Nanobody design against a Paenibacillus HAD-IIIC family phosphatase

Target, a HAD-IIIC family phosphatase from Paenibacillus (possibly a single domain): MEKLKDIKCIVWDLDHTIWDGVLLESADVQLKPGLKEVIEKLDQRGILHSVASKNDAELAWAKLNELGIAEYFLYPEIHWDTKSVSVQRIQQNINIGMDAICPGEQGVYC

Starting nanobody, numbered sequentially along the chain: QVQLQESGGGLVQAGGSLRLSCAASGSVTSRNVMGWYRQAPGKQREFVAISYDERTSYAGSVKGRFTISRDNAKNTVYLQMNSLEPEDTAVYYCNVFKNYQQYWGQGTQVTVSA

Predicted complex (target, then binder):
Amino acid sequence: MEKLKDIKCIVWDLDHTIWDGVLLESADVQLKPGLKEVIEKLDQRGILHSVASKNDAELAWAKLNELGIAEYFLYPEIHWDTKSVSVQRIQQNINIGMDAICPGEQGVYC
Amino acid sequence: QVQLQESGGGLVQAGGSLRLSCAASGSVTSRNVMGWYRQAPGKQREFVAISYDERTSYAGSVKGRFTISRDNAKNTVYLQMNSLEPEDTAVYYCNVFKNYQQYWGQGTQVTVSA
């Protein structure tokens, strides 16, 4: 069974995933090359995007807006709780089974 | 800020139908998620349906019986509930995801008698 055909949502981390570096250490983090195009192509295929990140919510959201990608992320979980709690909340808000959620830590591996 | 006003709840016999409406203050676009959740007494609030970018998603327990629709020109989302069962008894809440936040309505009671 190829589980990747059933993926409906990618849940992204931010530091070292969406951008190079750690936002709270340096505000001038940059998108990883090609990442915006990946997010856009996956959106066109009907795959949803969300965020689960231990980070400062206000600063992280402002950076996502600055980078022009914030609008793709539904029900983001940016706070200091565990990522497992964050992913569970995202699943509940979108009604997706855990096997339909892919961690986006490595970009297009799903 | 988004304010939400639900209507259409009530008492209905099993097998009956109700249509819920929720009007949002301010403009909504197809990129803003609009949806319905419900909470029965003593239970956690649970997902019912969402509408996003011309897509819809339903809880398994309501699929085939409930239909979400929206009219973005009126900033309104609807929930058509058919073949109602006593287990559908709950307070139904409208939800909008906009500007990185969830906004909730006050809820409307739906009671389905056997």
């Amino acid at each position: 069974m190829e589980k990747l055909k059933d993926i409906k949502c990618i849940v992204w981390d931010l530091d070292h995933t969406i951008w190079d570096g750690v936002l709270l250490e340096s505000a001038d983090v940059q998108l990883k090359p090609g990442l915006k195009e990946v997010i856009e192509k996956l959106d066109q295929r009907g795959i949803l995007h969300s965020v689960a990140s231990k980070n400062d919510a206000e600063l992280a959201w402002a950076k996502l807006n600055e980078l022009g990608i914030a609008e793709y992320f539904l029900y983001p979980e940016i706070h200091w709780d565990t990522k497992s709690v964050s992913v569970q909340r995202i699943q509940q808000n979108i009604n997706i089974g855990m096997d339909a959620i892919c961690p986006g830590e490595q970009g297009v591996y799903c | 800020q988004v304010q939400l006003q639900e209507s259409g709840g009530g008492l209905v016999q099993a097998g009956g139908s109700l249509r819920l409406s929720c009007a949002a203050s301010g403009s909504v676009t197809s990129r803003n998620v609009m949806g319905w959740y419900r909470q029965a007494p003593g239970k956690q609030r649970e997902f019912v349906a969402i509408s996003y970018d011309e897509r819809t998603s339903y809880a398994g327990s309501v699929k085939g019986r409930f239909t979400i629709s929206r009219d973005n020109a009126k900033n309104t989302v609807y929930l058509q509930m058919n073949s109602l069962e006593p287990e559908d008894t709950a307070v139904y809440y409208c939800n909008v995801f906009k500007n990185y936040q969830q906004y909730w309505g006050q809820g409307t009671q739906v009671t389905v008698s056997a």

All structures and all gains or losses in binding described here were computed, and none was checked by experiment.

The first trial made the change V33->I in the nanobody's CDR1, and it ranked lower than the starting design. Neither version could be placed reliably on the target, so there were no contacts to explain the cost of the extra methyl group. The starting design remained the baseline.

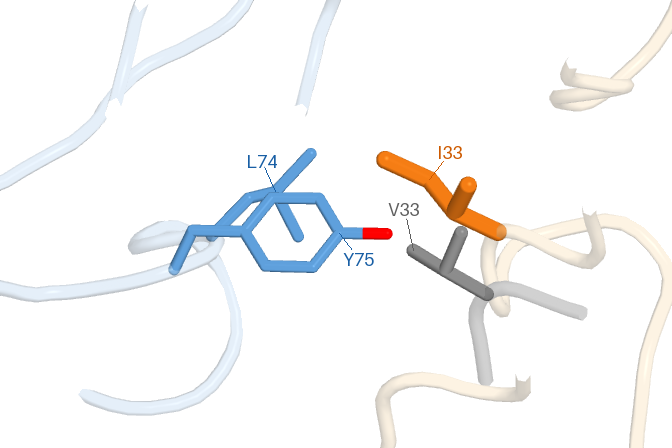
V33->I near target L74 and Y75, with the old side chain in gray, the new one in orange and target residues in blue. These views use one predicted model apiece and draw its polar contacts as dashes; only those that persist from model to model count as bonds in the text.

Trial 2 changed N95->H in CDR3, and predicted affinity increased. With asparagine the nanobody had no well-defined position, whereas histidine formed a hydrogen bond to Y75 in a target loop. Its ring offers both polar atoms and a flat face, which may have suited the tyrosine and helped settle the complex. This design became the baseline.

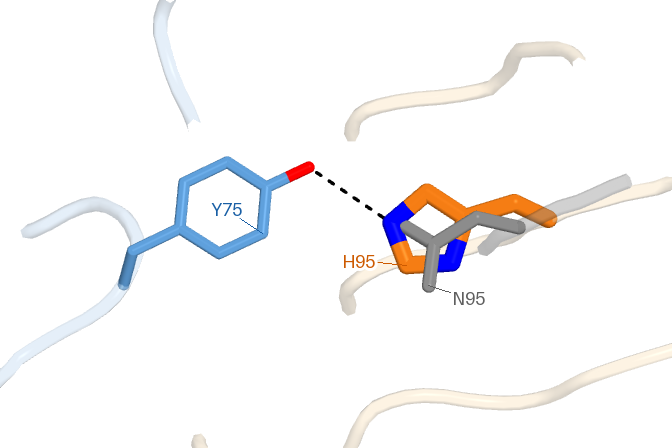
N95->H beside target Y75.

Trial 3 tried F97->N, also in CDR3, and the modelled interaction got much weaker. The phenylalanine had rested against target L74, Y75 and P76, and with asparagine the complex could no longer be modelled with certainty. At this stage the interface apparently relied on the ring covering that largely nonpolar stretch. F97 stayed in the baseline.

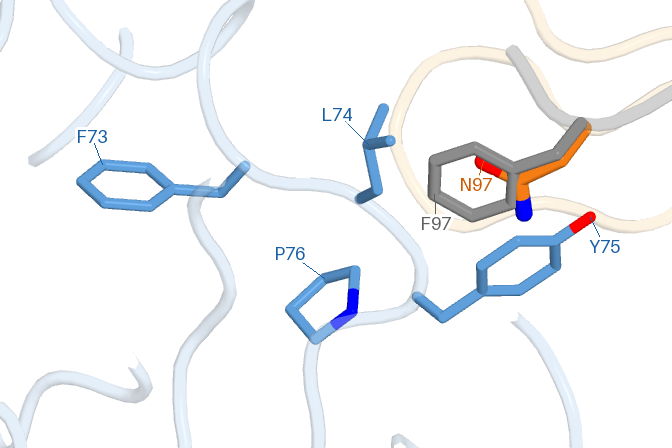
F97->N, overlaid on the earlier design's pose, with target F73, L74, Y75 and P76.

Trial 4 combined S57->D in CDR2 with F97->L, and ranked far lower. The serine had hydrogen bonded to the backbone and side chain of target N95, while the phenylalanine had covered target L74, Y75 and P76. The variant had no dependable placement. Aspartate cannot donate a hydrogen bond as serine does, and leucine lacks a flat aromatic face, so either could have been responsible. Neither was kept.

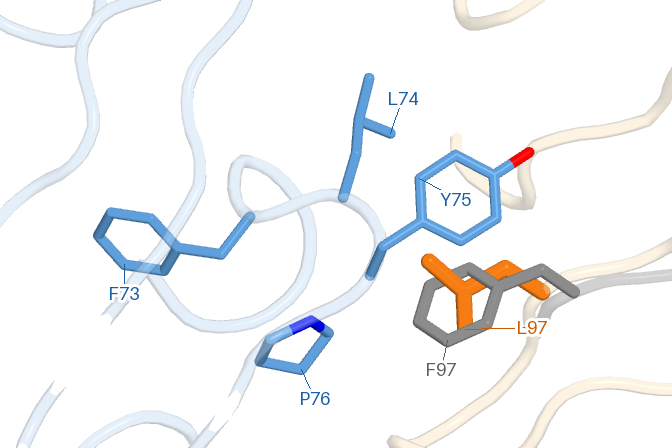
F97->L with target F73, L74, Y75 and P76.

In trial 5, R55->L in CDR2 produced a large increase in predicted affinity. The arginine had lain against target G46 and hydrogen bonded to its backbone. Leucine gave up that bond but kept the contact with G46 and added one with L48, on a target strand. A compact hydrophobic side chain probably suited this patch better than a long charged one. L55 entered the baseline.

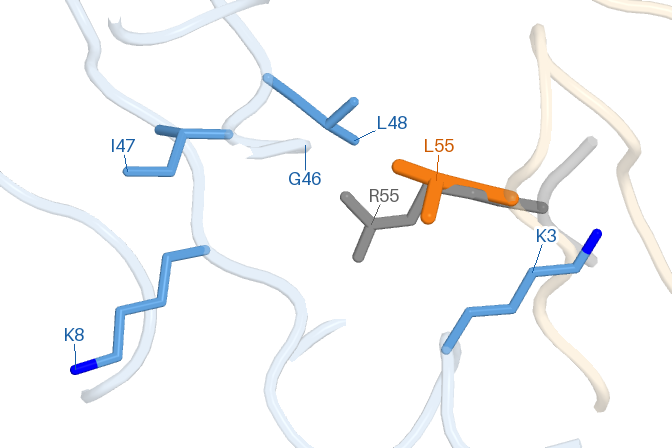
R55->L among target K3, K8, G46, I47 and L48.

Trial 6 introduced S57->N, which was expected to enhance affinity. In the current baseline, the serine hydrogen bonded to the backbone of target I94. Asparagine bonded to the backbones of both I94 and N95 and also leaned on target I7, while the nanobody's framework residue F47 gained contact with target I94. The longer neutral amide, able both to donate and to accept hydrogen bonds, seemed a better match for this exposed backbone. The change was carried forward.

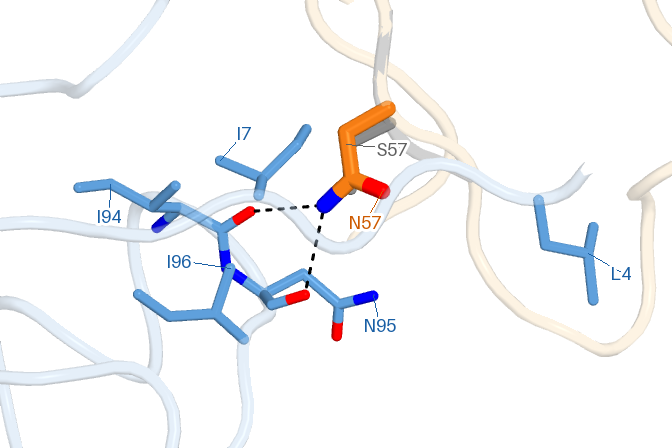
S57->N with target L4, I7, I94, N95 and I96.

Trial 7 changed the neighboring CDR2 residue, T56->P, and predicted affinity decreased. The threonine had only grazed target I7, and proline made no consistent contact. Although the nanobody's N57 gained a hydrogen bond to target N95, its R31 lost contact with target E71, its Y37 lost a bond to the backbone of target N93, and its F47 came away from target I94. Such scattered losses suggested that proline's constrained backbone had shifted how the nanobody sat. The baseline kept T56.

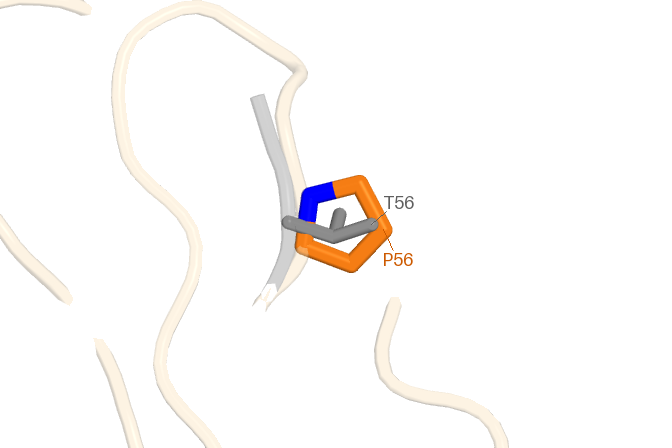
T56->P, with no target residue near enough to be drawn.

Trial 8, A59->Y in CDR2, left the modelled interaction about as strong as before. Alanine and tyrosine each just brushed target N95, so the large ring evidently found little to engage. The baseline was unchanged.

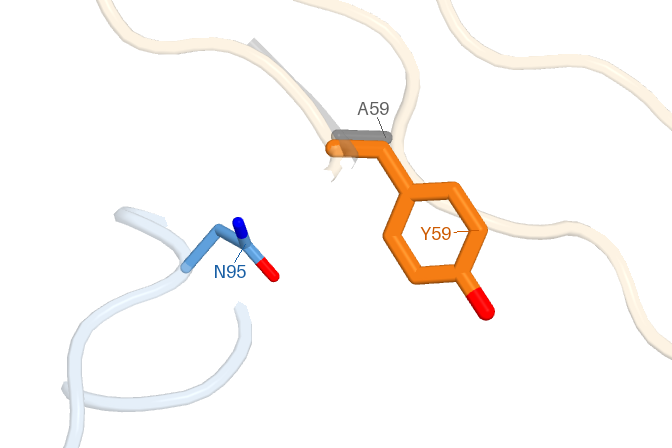
A59->Y near target N95.

Trial 9 paired F97->N with Q102->T, both in CDR3, and ranked higher. Asparagine gave up the phenylalanine's contacts with target L74 and P76, but stayed against Y75 and hydrogen bonded to its backbone. Threonine only skimmed target Y75, where the glutamine had pressed against it. Elsewhere, the nanobody's Y37 moved its hydrogen bond from the backbone of target N93 to the side chain, and its F47 also met N93. Its L55 traded target G46 for I7, and its R31 lost contact with target E71.

F97->N alone had ranked far lower in trial 3, so its effect appeared to depend on context. The difference could have come from T102, or from L55 and N57 now securing another part of the interface, and no variant separated these possibilities. Both changes joined the baseline.

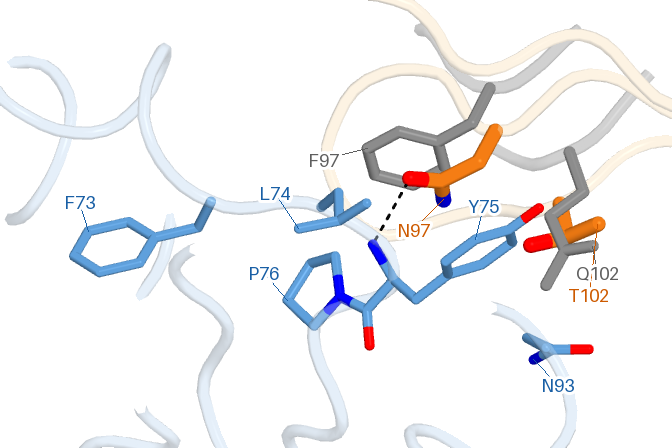
F97->N and Q102->T with target F73, L74, Y75, P76 and N93.

With L55->T in CDR2 and N99->T in CDR3, trial 10 showed a large decrease in predicted affinity. The leucine had nestled against target I7 and L48, whereas T55 held no lasting contact, and the nanobody's F47 also lost target I94. At position 99, both asparagine and threonine lay against target W61. The contacts pointed toward the lost hydrophobic anchor at 55, in keeping with trial 5, although the changes were not tried separately. Both were dropped.

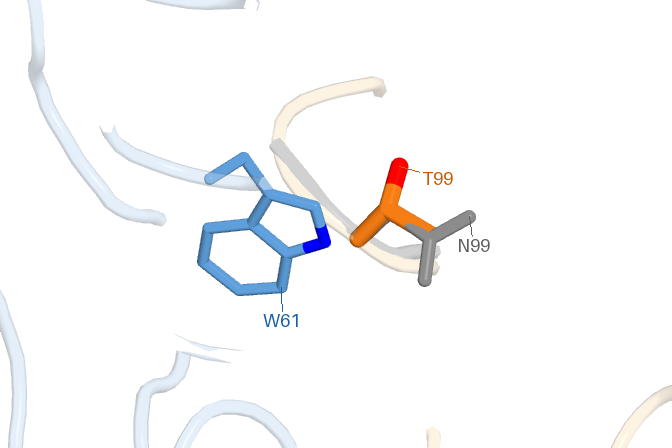
N99->T beside target W61.

Trial 11 made H95->Q in CDR3, and its rank was essentially unchanged. Like histidine, glutamine lay against target Y75 and hydrogen bonded to it. The nanobody's Y37 gained a bond to the backbone of target N93, while the backbone of its Y58 lost one to target N95. A ring thus seemed unnecessary, provided the polar side chain reached further than the original asparagine. The baseline retained H95.

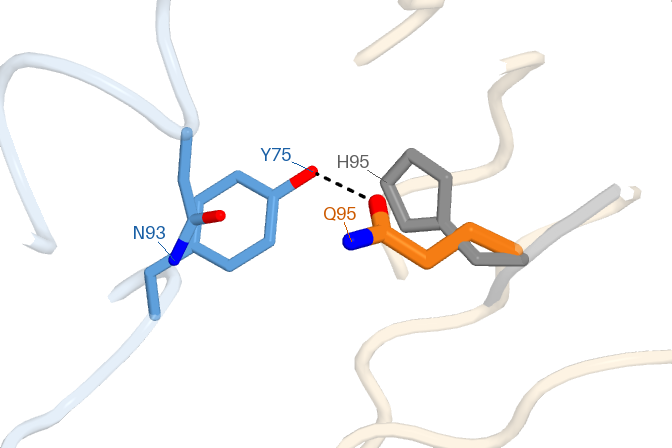
H95->Q with target Y75 and N93.

Trial 12 changed R31->K in CDR1 and was expected to reduce affinity. Arginine had formed a salt bridge with D43 on a target helix, but lysine made only glancing contact with target D43 and L74. The nanobody's D53 also ceased to sit close to the like-charged D43, yet any relief did not make up the loss. Positive charge alone appeared insufficient, perhaps because the bridge needed arginine's reach and broad guanidinium group. R31 stayed.

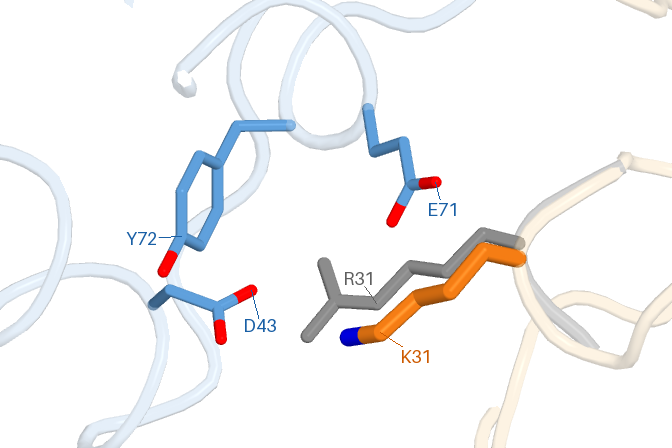
R31->K with target D43, E71 and Y72.

In trial 13, I50->Q in CDR2 and N97->Y in CDR3 together made little difference to predicted affinity. Glutamine exchanged the isoleucine's contact with target I94 for contact with target N95, hydrogen bonding to it and to the backbone of N93. Tyrosine covered target L74, Y75 and P76, as phenylalanine once had, and bonded to the backbone of F73 instead of Y75. Among other shifts, the nanobody's F47 lost target N93 and I94, its Y37 switched from target N93 to N95, and its R31 and L55 regained target E71 and G46, respectively. Gains and losses may have cancelled, and the baseline stood.

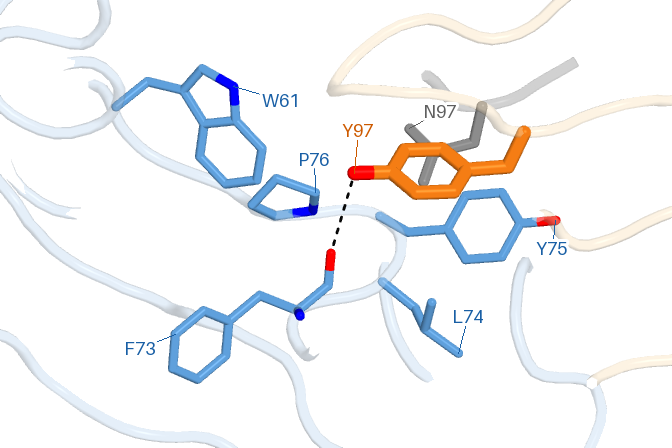
N97->Y with target W61, F73, L74, Y75 and P76.

Trial 14 brought together Y52->L in CDR2 and N97->G in CDR3, and the modelled interaction weakened sharply. The tyrosine had spanned target L48 and L74, and the asparagine had held target Y75 and its backbone. The variant's position on the target became uncertain. A smaller side chain at 52 and a bare, flexible backbone at 97 could each have undermined the central contacts. Neither was adopted.

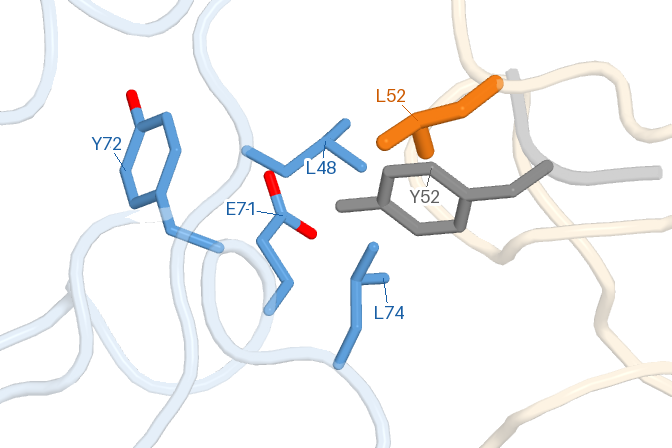
Y52->L with target L48, E71, Y72 and L74.

Trial 15, R31->F in CDR1 with Y100->R in CDR3, ranked far below the baseline. R31 had supplied the salt bridge to target D43, and Y100 had lain along target A57, E58 and W61 on a helix. No trustworthy arrangement emerged for the variant. Phenylalanine could not form the bridge, and arginine may have been a poor substitute for a ring beside tryptophan, but their shares of the loss were unknown. Both were discarded.

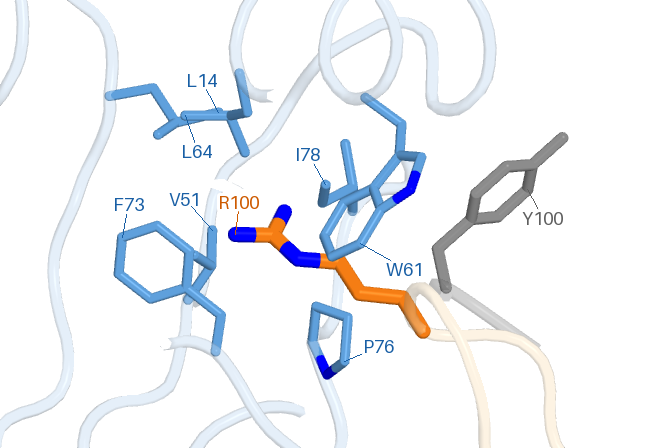
Y100->R, overlaid on the earlier design's pose, with target L14, V51, W61, L64, F73, P76 and I78.

Trial 16 tried A59->I in CDR2, with no appreciable effect on predicted affinity. Isoleucine, like alanine and tyrosine, had only marginal contact with target N95, suggesting that this position lay at the rim of the interface. A59 was retained.

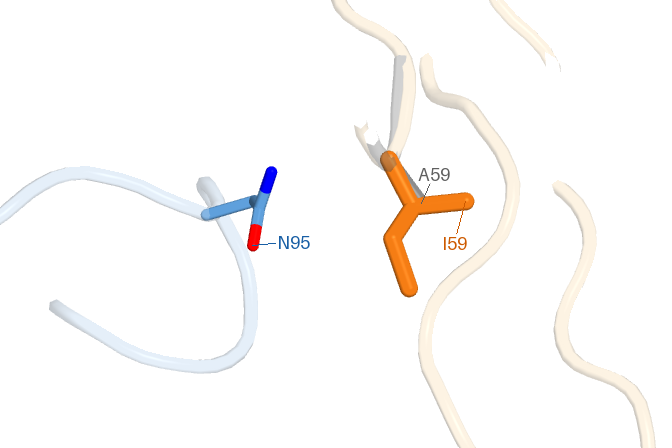
A59->I near target N95.

The best design overall was the baseline set in trial 9, carrying R55->L, S57->N, N95->H, F97->N and Q102->T. It ranked far higher than the start and had a confidently predicted interface.

Final nanobody: QVQLQESGGGLVQAGGSLRLSCAASGSVTSRNVMGWYRQAPGKQREFVAISYDELTNYAGSVKGRFTISRDNAKNTVYLQMNSLEPEDTAVYYCHVNKNYQTYWGQGTQVTVSA

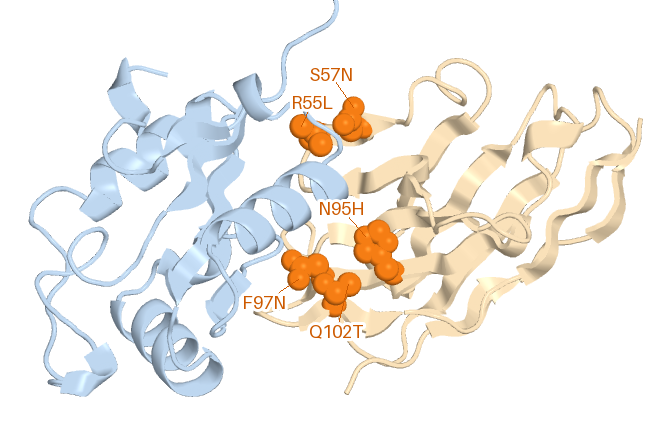
The final complex, with the target in pale blue, the nanobody in pale orange and side chains that differ from the start as orange spheres.

The predictions favored a binder that combined nonpolar cover with well-placed polar groups. Around target L74 and Y75, this meant V33 and Y52, a polar residue with enough reach at binder position 95 (histidine or glutamine), and an aromatic ring at 97 or, in the later background with T102, asparagine. At target I7 and L48 they favored hydrophobic leucine at 55, and along the backbone of target I94 and N95, a neutral amide at 57. The binder's Y37, F47, I50 and Y58 completed the contacts with target N93 to N95. Arginine at 31 was preferred opposite target D43, and N99 and Y100 covered target W61. Binder position 59 offered no gain from either larger residue tried.

The predictions argued against proline at 56, lysine at 31, a charged or small polar residue at 55 and, on thinner evidence, isoleucine at 33. Aspartate at 57, leucine at 52, leucine or glycine at 97, phenylalanine at 31 and arginine at 100 appeared only in paired changes that ranked far lower, so they remained suspect without being individually ruled out.